# Side-chain replacements in a minibinder against a Chloroflexota thioesterase

The surface that this 66-residue minibinder covers is an exposed β-strand, with its immediate surroundings, on a thioesterase from an unclassified member of the Chloroflexota. All structures are computed, and every change in binding reflects how a prediction model rates the variant's interface, not a measurement.

Target sequence: MSNPEKTGDMLEQALLLPLTHRQSIPAEYMDLNGHMNVMYYTHVGNMALRSFFDSLGLHEKLFVPGRRGMFALRQVISYVSELREGEEIEVHTGLIGYDRKRVHFMHYIISLTHQRVAAYDERLAMYIDMGVRRSTEFEPEIVAQLEPLRQEHAATGWQPPLSGAIQLRKV

Starting binder sequence: MDRIVKVIIVRFGDVIVFIVMREDPDDGTYRFEIYYLYPDDFDDDSEDVFEFVLRLLQLLFELLLQ

Folding the sequences together gives this model.
């Protein structure tokens, strides 16, 4: 599972995870060479965050009435293949783990047009009390949703290609 | 082990973004490691600051030795 042949396996694993975003790649994402600018891969992953955080039970905390935030702490994005204008893409997102204040997750940006993973995007985000802009612990009702979702994603057989650069706190 | 190709430091207001570009020499893939340093983290989560500083030192030593 650690060589180039795993790219096909990676697509199959990614497609077991929830769809979190879909779009066609617009011309404005292109660089001068006609390939998608690397900054827009992160943007595409960001478009998936609303759906993903809703699936964690965070909608009412973040968006209604918005007293909580999720701040990026780490990101490791790996670029596997280029994307071009007009490609149809999806983002599929898996929960890797969590601790009392943080979630560790991965986006896969896949090209439906070419049936391959274009990039995978490992992230660590921290839960924030926006009133004082400090980290805060997930409420018990959120924790009660996190663990079953983590188990659901693991039960798909998903093997996230962890970078080693992102670690959760030991409990 | 991937090698460091470039390091970029960008400031967005009070947030410092530290970007490390790595290349896998075996398959030619690139990855970006992105670290966000927030000023408010110092008040409430000293473990994050300490770990971030250790990570920066580790990256510095790795860059100097490759």
């Amino acid at each position: 599972m650690s060589n180039p042949e795993k790219t096909g396996d990676m697509l199959e694993q990614a497609l077991l995870l929830p769809l979190t975003h879909r779009q066609s790649i617009p011309a404005e994402y292109m660089d001068l060479n006609g390939h998608m600018n690397v900054m827009y891969y992160t943007h595409v992953g960001n478009m998936a965050l609303r759906s993903f955080f809703d699936s964690l039970g965070l909608h009412e905390k973040l968006f209604v009435p918005g007293r909580r935030g999720m701040f990026a702490l780490r990101q490791v994005i790996s670029y596997v293949s280029e994307l071009r204008e007009g490609e149809e893409i999806e983002v599929h997102t898996g929960l890797i783990g969590y601790d009392r204040k943080r979630v560790h997750f991965m986006h896969y940006i896949i090209s439906l047009t070419h049936q391959r993973v274009a990039a995978y995007d490992e992230r660590l985000a921290m839960y924030i009390d926006m009133g004082v802009r400090r980290s805060t612990e997930f409420e018990p009702e959120i924790v009660a949703q996190l663990e079953p979702l983590r188990q659901e994603h693991a039960a798909t057989g998903w093997q996230p290609p962890l970078s080693g650069a992102i670690q959760l706190r030991k409990v | 082990m991937d090698r460091i190709v470039k390091v970029i430091i960008v400031r967005f207001g009070d947030v410092i973004v530290f970007i490390v570009m790595r290349e896998d020499p075996d398959d030619g893939t690139y990855r970006f490691e992105i670290y966000y340093l927030y000023p408010d983290d110092f008040d409430d989560d000293s473990e994050d600051v300490f770990e971030f500083v250790l990570r920066l030192l580790q990256l510095l030593f790795e860059l100097l030795l490759q």

Initially, the binder's third strand pairs through backbone hydrogen bonds with target Leu73, Gln75, Ile77 and Tyr79. Acidic residues in the following loop and helix form salt bridges with target Arg102 and Arg169. Each design is made from, and compared with, the current lead, the best sequence up to that point. Residues belong to the binder unless identified as the target's.

## 1. Tyr30Phe and Ser46Gln

With Tyr30Phe and Ser46Gln, predicted binding is improved. Phe30 keeps its backbone hydrogen bond to target Tyr79 and adds packing against that residue and target Val38, a patch that may prefer a ring without a hydroxyl. Gln46, in the helix, only grazes target Arg169. Their contributions cannot be separated, and both are carried forward.

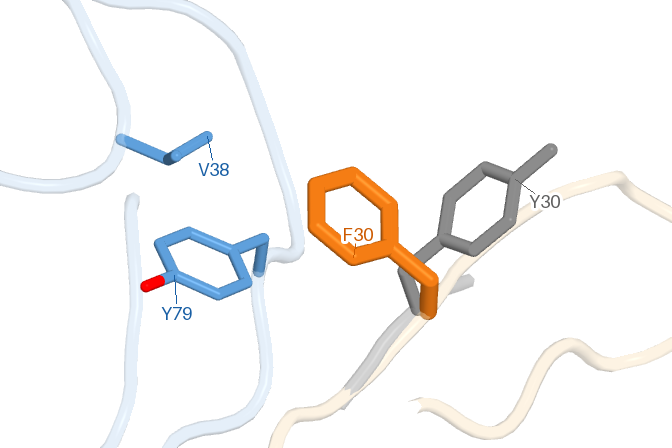
Tyr30Phe beside target Val38 and Tyr79, with the old side chain gray, the new one orange and target residues blue. The close-ups each come from a single predicted structure, whose polar contacts are dashed; the text counts only contacts that most of the models share.

## 2. Glu33Ala and Asp45Tyr

Glu33Ala with Asp45Tyr is predicted to be severely damaging. Ala33 gives up most of the strand's contact with target Val76 at this position. In the loop, Tyr45 lies against target Leu73 and Met126, whereas Asp45 forms salt bridges with target Arg100, Lys101 and Arg102. Removing an acid from this basic cluster is a plausible cost. Neither replacement is kept.

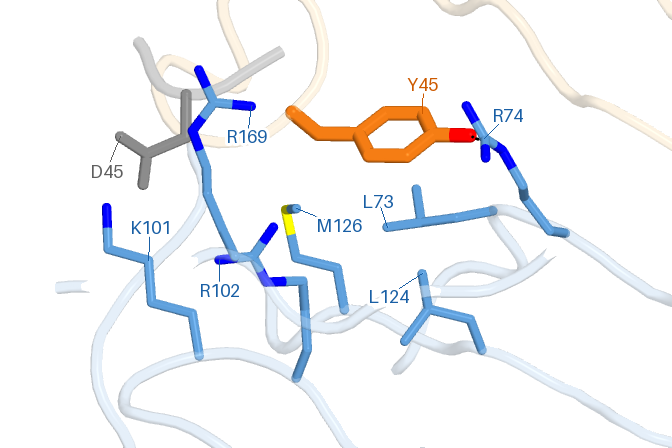
Asp45Tyr with nearby target residues, including Leu73, Lys101, Arg102 and Met126.

## 3. Tyr35Glu

The Tyr35Glu design is expected to be a stronger binder and becomes the current lead. Both side chains at this strand position rest against target Arg74. A negative charge may suit that neighbor, but no new salt bridge appears and the one from Glu47 is lost, so the contacts do not fully explain the gain.

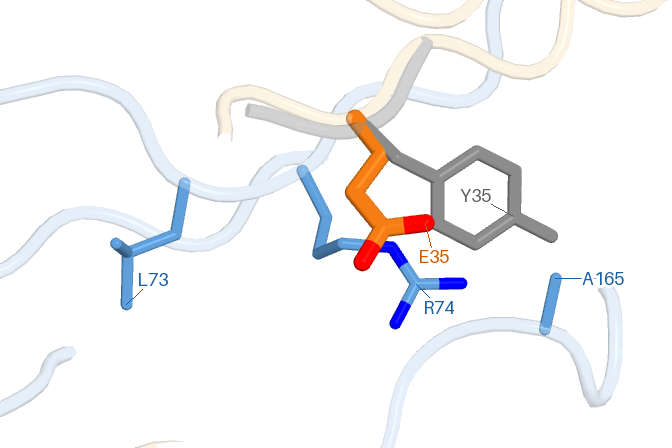
Tyr35Glu beside target Leu73, Arg74 and Ala165.

## 4. Asp43Ile

Asp43Ile reduces predicted binding and is set aside. In the loop, Asp43 forms salt bridges with target Lys101 and Arg102 and a hydrogen bond with target Ser135; isoleucine retains only the packing against target Met126. Asp45 also loses two salt bridges. In this pose, the loop appears to depend on charge pairing.

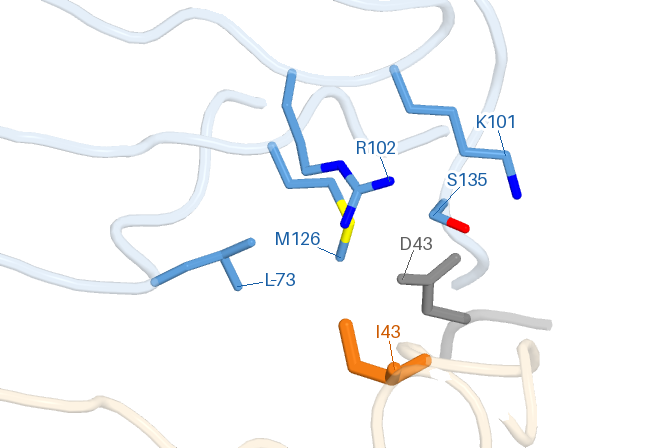
Asp43Ile among target Leu73, Lys101, Arg102, Met126 and Ser135.

## 5. Asp44Val and Leu54Met

Combining Asp44Val and Leu54Met is predicted to be advantageous. The binder shifts on the target, and position 44 trades a salt bridge with target Arg134 for a backbone hydrogen bond to target Arg133. Unlike leucine, Met54 settles against target Met39, Thr42 and His43, so its long, flexible side chain may help seat the binder's helix against the target's. Both replacements enter the current lead.

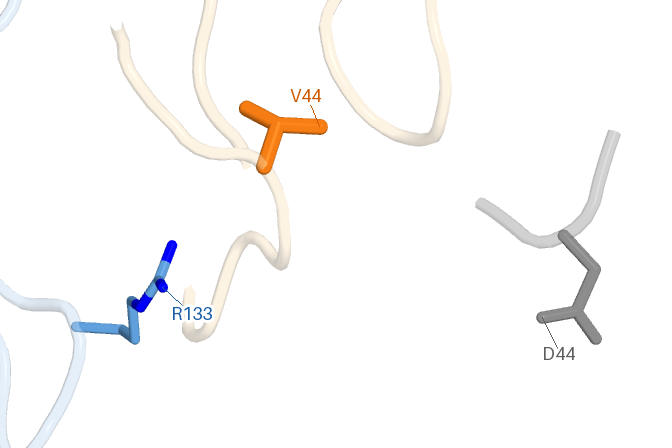
Asp44Val near target Arg133, with the previous binder superimposed on the new pose.

## 6. Phe32Leu and Tyr36Met

Phe32Leu and Tyr36Met yield what is expected to be a weaker binder, and both are dropped. The two strand positions keep their backbone pairing, and Leu32 still touches target Tyr79. Met36, however, lacks tyrosine's packing against target Leu73 and its hydrogen bond to target Gln75. Backbone pairing alone seems unable to make up for the loss of two rings.

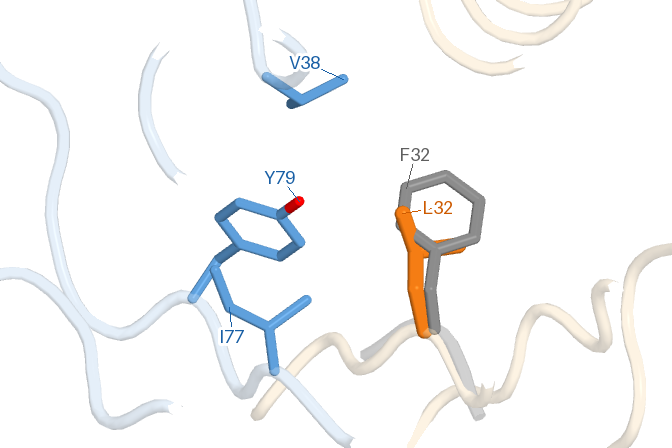
Phe32Leu beside target Val38, Ile77 and Tyr79.

## 7. Asp41Ser and Leu57Ile

Predicted binding is reduced by Asp41Ser with Leu57Ile, so the current lead stands. Serine cannot maintain the loop's salt bridge to target Arg134. In the helix, Ile57 brushes fewer target residues than leucine, and Phe30 loses its packing against target Val38 and Tyr79. Either the missing charge or the altered branching could be responsible.

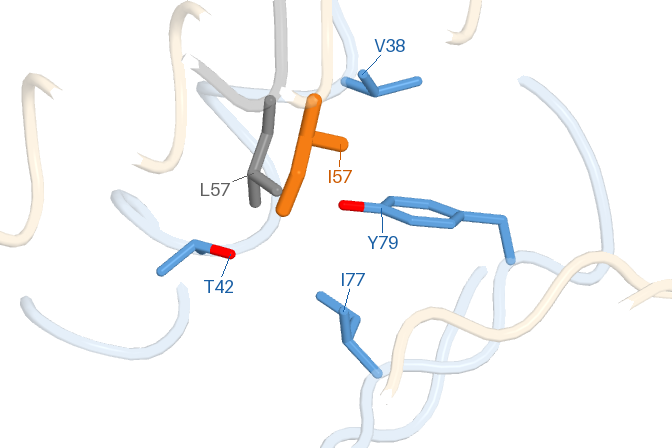
Leu57Ile near target Val38, Thr42, Ile77 and Tyr79.

## 8. Glu33Thr and Phe61Trp

Glu33Thr and Phe61Trp are predicted to be tolerated but are not adopted. Thr33 makes only glancing contact with target Val76, while Trp61, in the helix, covers target Val38 as phenylalanine does. Position 33 seems not to need glutamate, which casts more suspicion on Asp45Tyr in design 2.

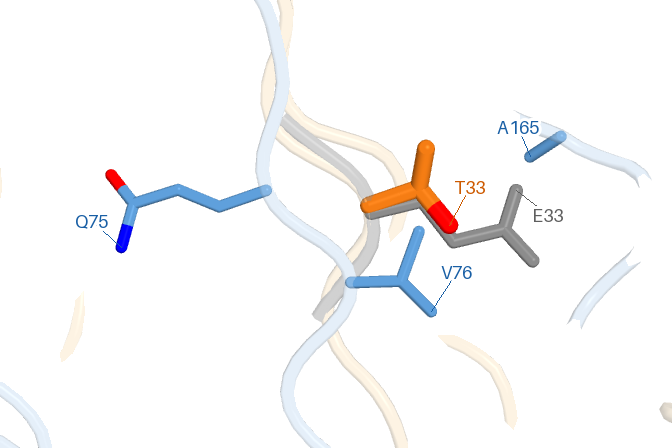
Glu33Thr beside target Gln75, Val76 and Ala165.

## 9. Glu35Gln and Val44Leu

The pair Glu35Gln and Val44Leu is predicted to be damaging and is discarded. Gln35 still lies against target Arg74, and Leu44 keeps the backbone bond to target Arg133. The result fits a preference for negative charge at position 35, although the larger leucine may also disturb the loop, where Phe42 loses contact with target Ile128.

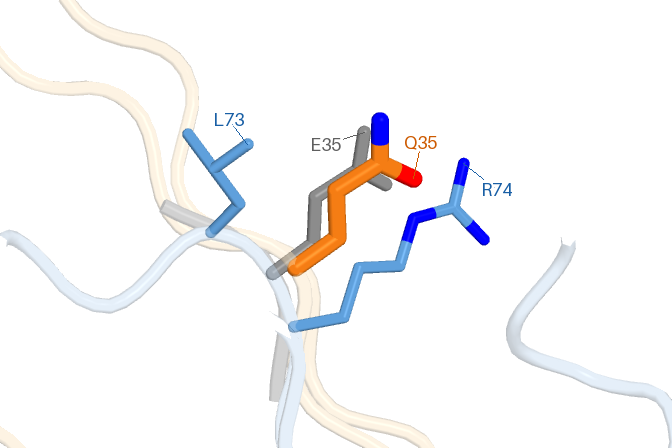
Glu35Gln beside target Leu73 and Arg74.

## 10. Arg31Leu

Arg31Leu leaves predicted binding essentially unchanged. Leucine preserves this strand position's contact with target Ser78 and adds one with target Val76, suggesting that neither the positive charge nor the extra nonpolar contact matters much. Arg31 stays.

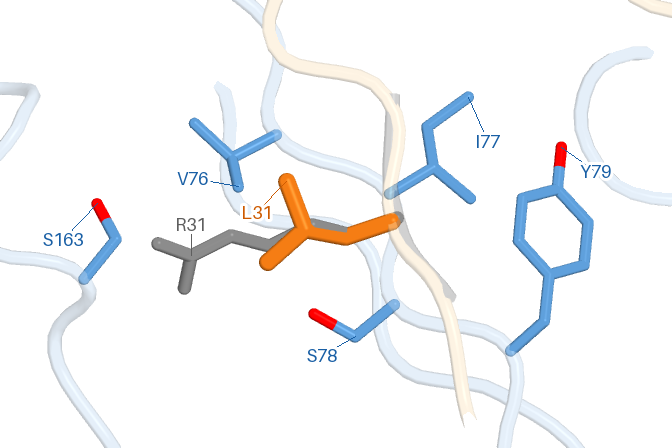
Arg31Leu near target Val76, Ile77, Ser78, Tyr79 and Ser163.

## 11. Asp27Thr and Phe42Asp

The design carrying Asp27Thr and Phe42Asp is expected to bind more weakly and is not retained. Neither residue at loop position 27 makes lasting contact with the target. Phe42 nestles against target Phe71, Ile128 and Arg133, whereas aspartate makes only a backbone hydrogen bond to the arginine. Loss of the ring from this largely nonpolar patch is the likelier cause.

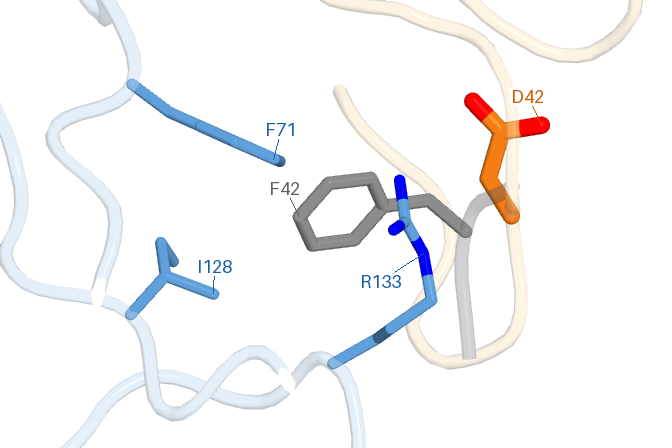
Phe42Asp beside target Phe71, Ile128 and Arg133.

## 12. Asp2Tyr and Asp43Ile

Asp2Tyr together with Asp43Ile improves predicted binding, giving a new current lead. Tyr2, near the N-terminus, lightly touches target Ser78 and Tyr120, and Ile43 packs against target Arg133. Unlike in design 4, Asp43 has no salt bridges to lose, as it merely skims that arginine. The changed surroundings may explain why isoleucine now fits, though Tyr2 could account for the gain.

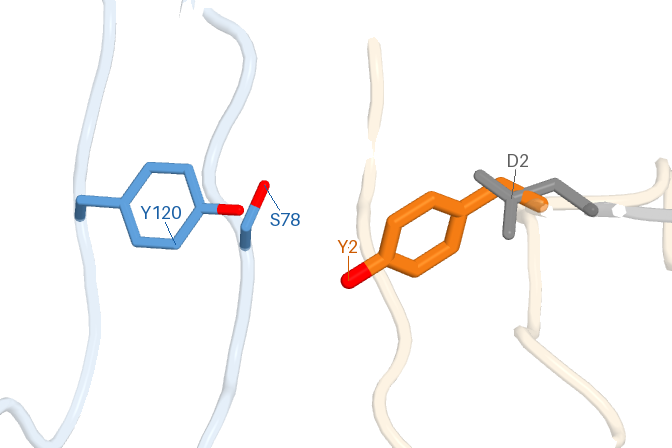
Asp2Tyr near target Ser78 and Tyr120.

## 13. Tyr36Leu and Phe61Met

With Tyr36Leu and Phe61Met, predicted binding is reduced, and the current lead is kept. Leu36 preserves the contact with target Ala72 and the backbone bond to target Leu73, and Met61 still meets target Val38. These contacts offer little explanation, but two rings are gone and the loop loses several contacts with target Met126 and Arg133.

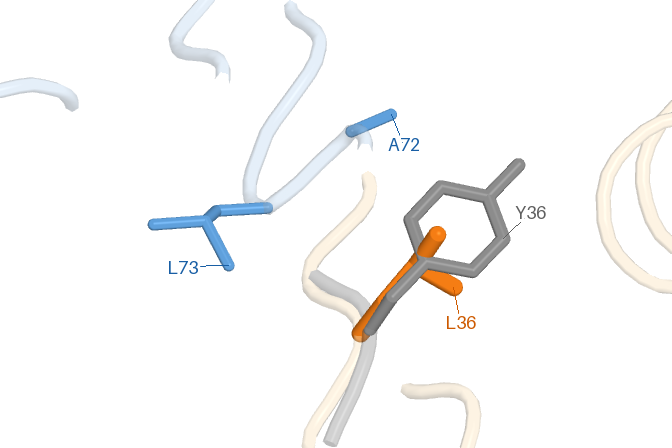
Tyr36Leu beside target Ala72 and Leu73.

## 14. Asp41Asn and Leu56Glu

Asp41Asn with Leu56Glu is predicted to be tolerated, without displacing the current lead. Position 41 now meets target Arg133 through a backbone hydrogen bond, which asparagine preserves, so its charge appears dispensable. Helix position 56 stays clear of the target with either side chain.

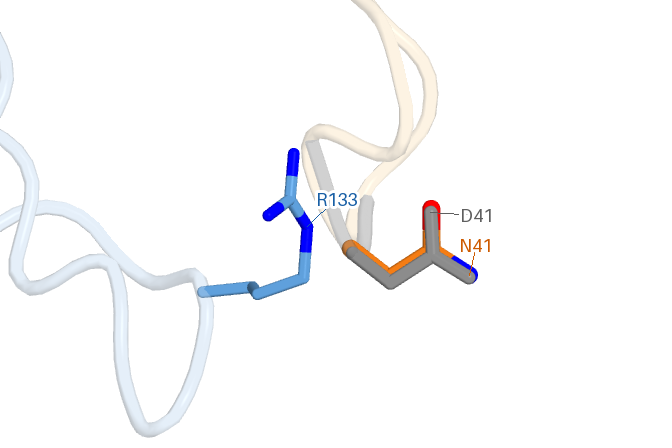
Asp41Asn beside target Arg133.

## 15. Phe32Tyr and Tyr38Gln

Phe32Tyr plus Tyr38Gln is expected to give a much weaker binder and is rejected. The pose shifts, with Tyr32 keeping its contacts and adding target Val38. Just beyond the strand, Gln38 retains contact with target Phe71 and a hydrogen bond to the backbone of target Ala72, but loses tyrosine's packing against target Ala72 and Leu73. That broad ring may anchor the strand's end, although the added hydroxyl at position 32 could also contribute.

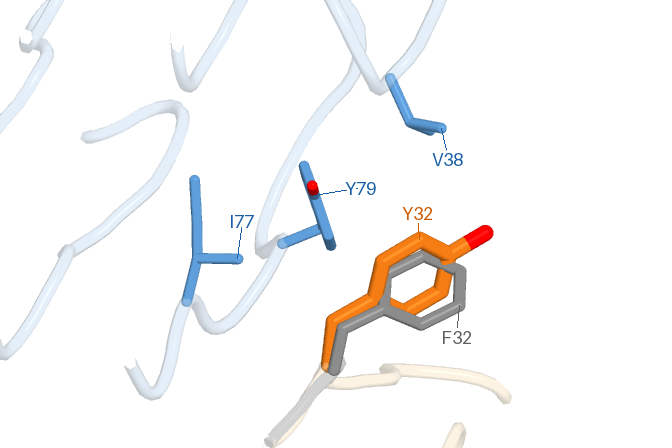
Phe32Tyr beside target Val38, Ile77 and Tyr79.

## 16. Tyr36Ile and Phe42Asn

Tyr36Ile and Phe42Asn are predicted to be highly damaging, and neither is carried forward. The variant cannot be placed reliably on the target, so its contacts are unknown. In the current lead, Tyr36 rests on target Ala72 and Phe42 on target Phe71, Met126, Ile128 and Arg134. Removing both rings probably strips too much packing from this end of the interface.

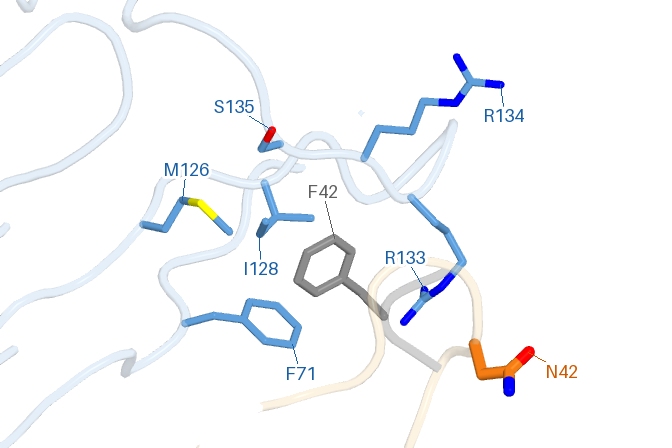
Phe42Asn superimposed on the earlier pose, near target Phe71, Met126, Ile128, Arg133, Arg134 and Ser135.

## 17. Asp41Asn and Phe50Gln

Predicted binding is about the same with Asp41Asn and Phe50Gln, and the current lead remains. Asn41 only grazes target Arg133. In the helix, Gln50 exchanges phenylalanine's packing against target Ala72 for slight contacts with target Asn46 and Ala72, suggesting that this ring contributes little.

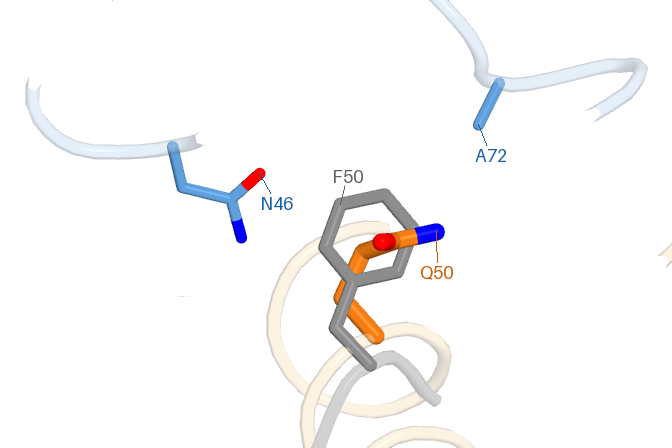
Phe50Gln beside target Asn46 and Ala72.

## 18. Thr29Leu and Phe61Tyr

Thr29Leu and Phe61Tyr make no appreciable difference to predicted binding and are not taken up. Leu29, at the start of the strand, meets target Val80 as threonine does, and Tyr61 remains on target Val38. Both sites seem to accept some variation.

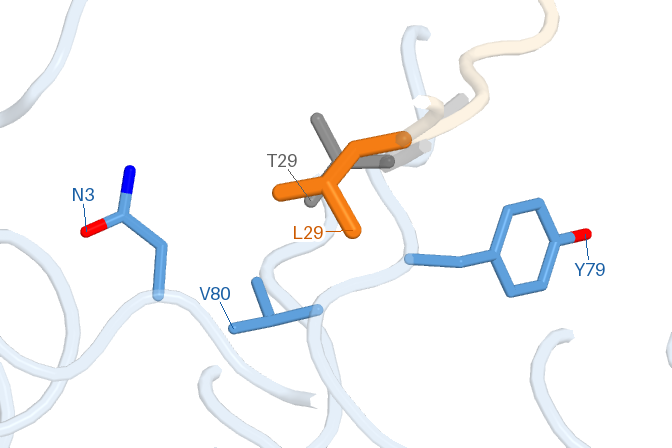
Thr29Leu near target Asn3, Tyr79 and Val80.

## The final design and the target's preferences

Design 12 is the best overall, with a confidently modelled interface and predicted binding far better than the starting design's. It carries Asp2Tyr, Tyr30Phe, Tyr35Glu, Asp43Ile, Asp44Val, Ser46Gln and Leu54Met.

Final binder sequence: MYRIVKVIIVRFGDVIVFIVMREDPDDGTFRFEIEYLYPDDFIVDQEDVFEFVMRLLQLLFELLLQ

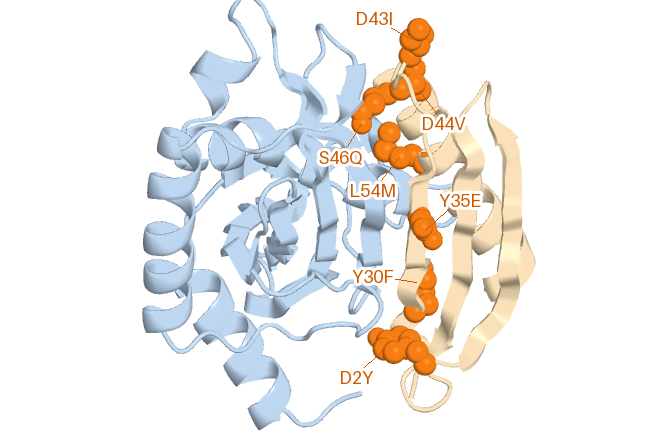
The final complex, with the target pale blue, the binder pale orange and side chains that differ from the start as orange spheres.

The predictions favor a strand whose positions 30, 32, 34 and 36 pair with the backbone of target Tyr79, Ile77, Gln75 and Leu73, with glutamate at position 35 beside target Arg74. Aromatic side chains appear to carry much of the packing: Phe30 and Phe32 at target Tyr79, Tyr36 and Tyr38 around target Ala72, and Phe42 against target Phe71, Met126 and Ile128. The favored helix sets Met54 against target Met39, Thr42 and His43, and an aromatic residue at position 61 over target Val38. Positions 29, 31, 33, 50 and 56 appear permissive. Most of these preferences are inferred from paired replacements.

The predictions argue against polar residues at position 42 and against removing the rings at 32, 36 and 38. They also discourage removing loop acids while these form salt bridges with the target, whereas nonpolar residues at 43 and 44 suit the shifted pose beside target Arg133.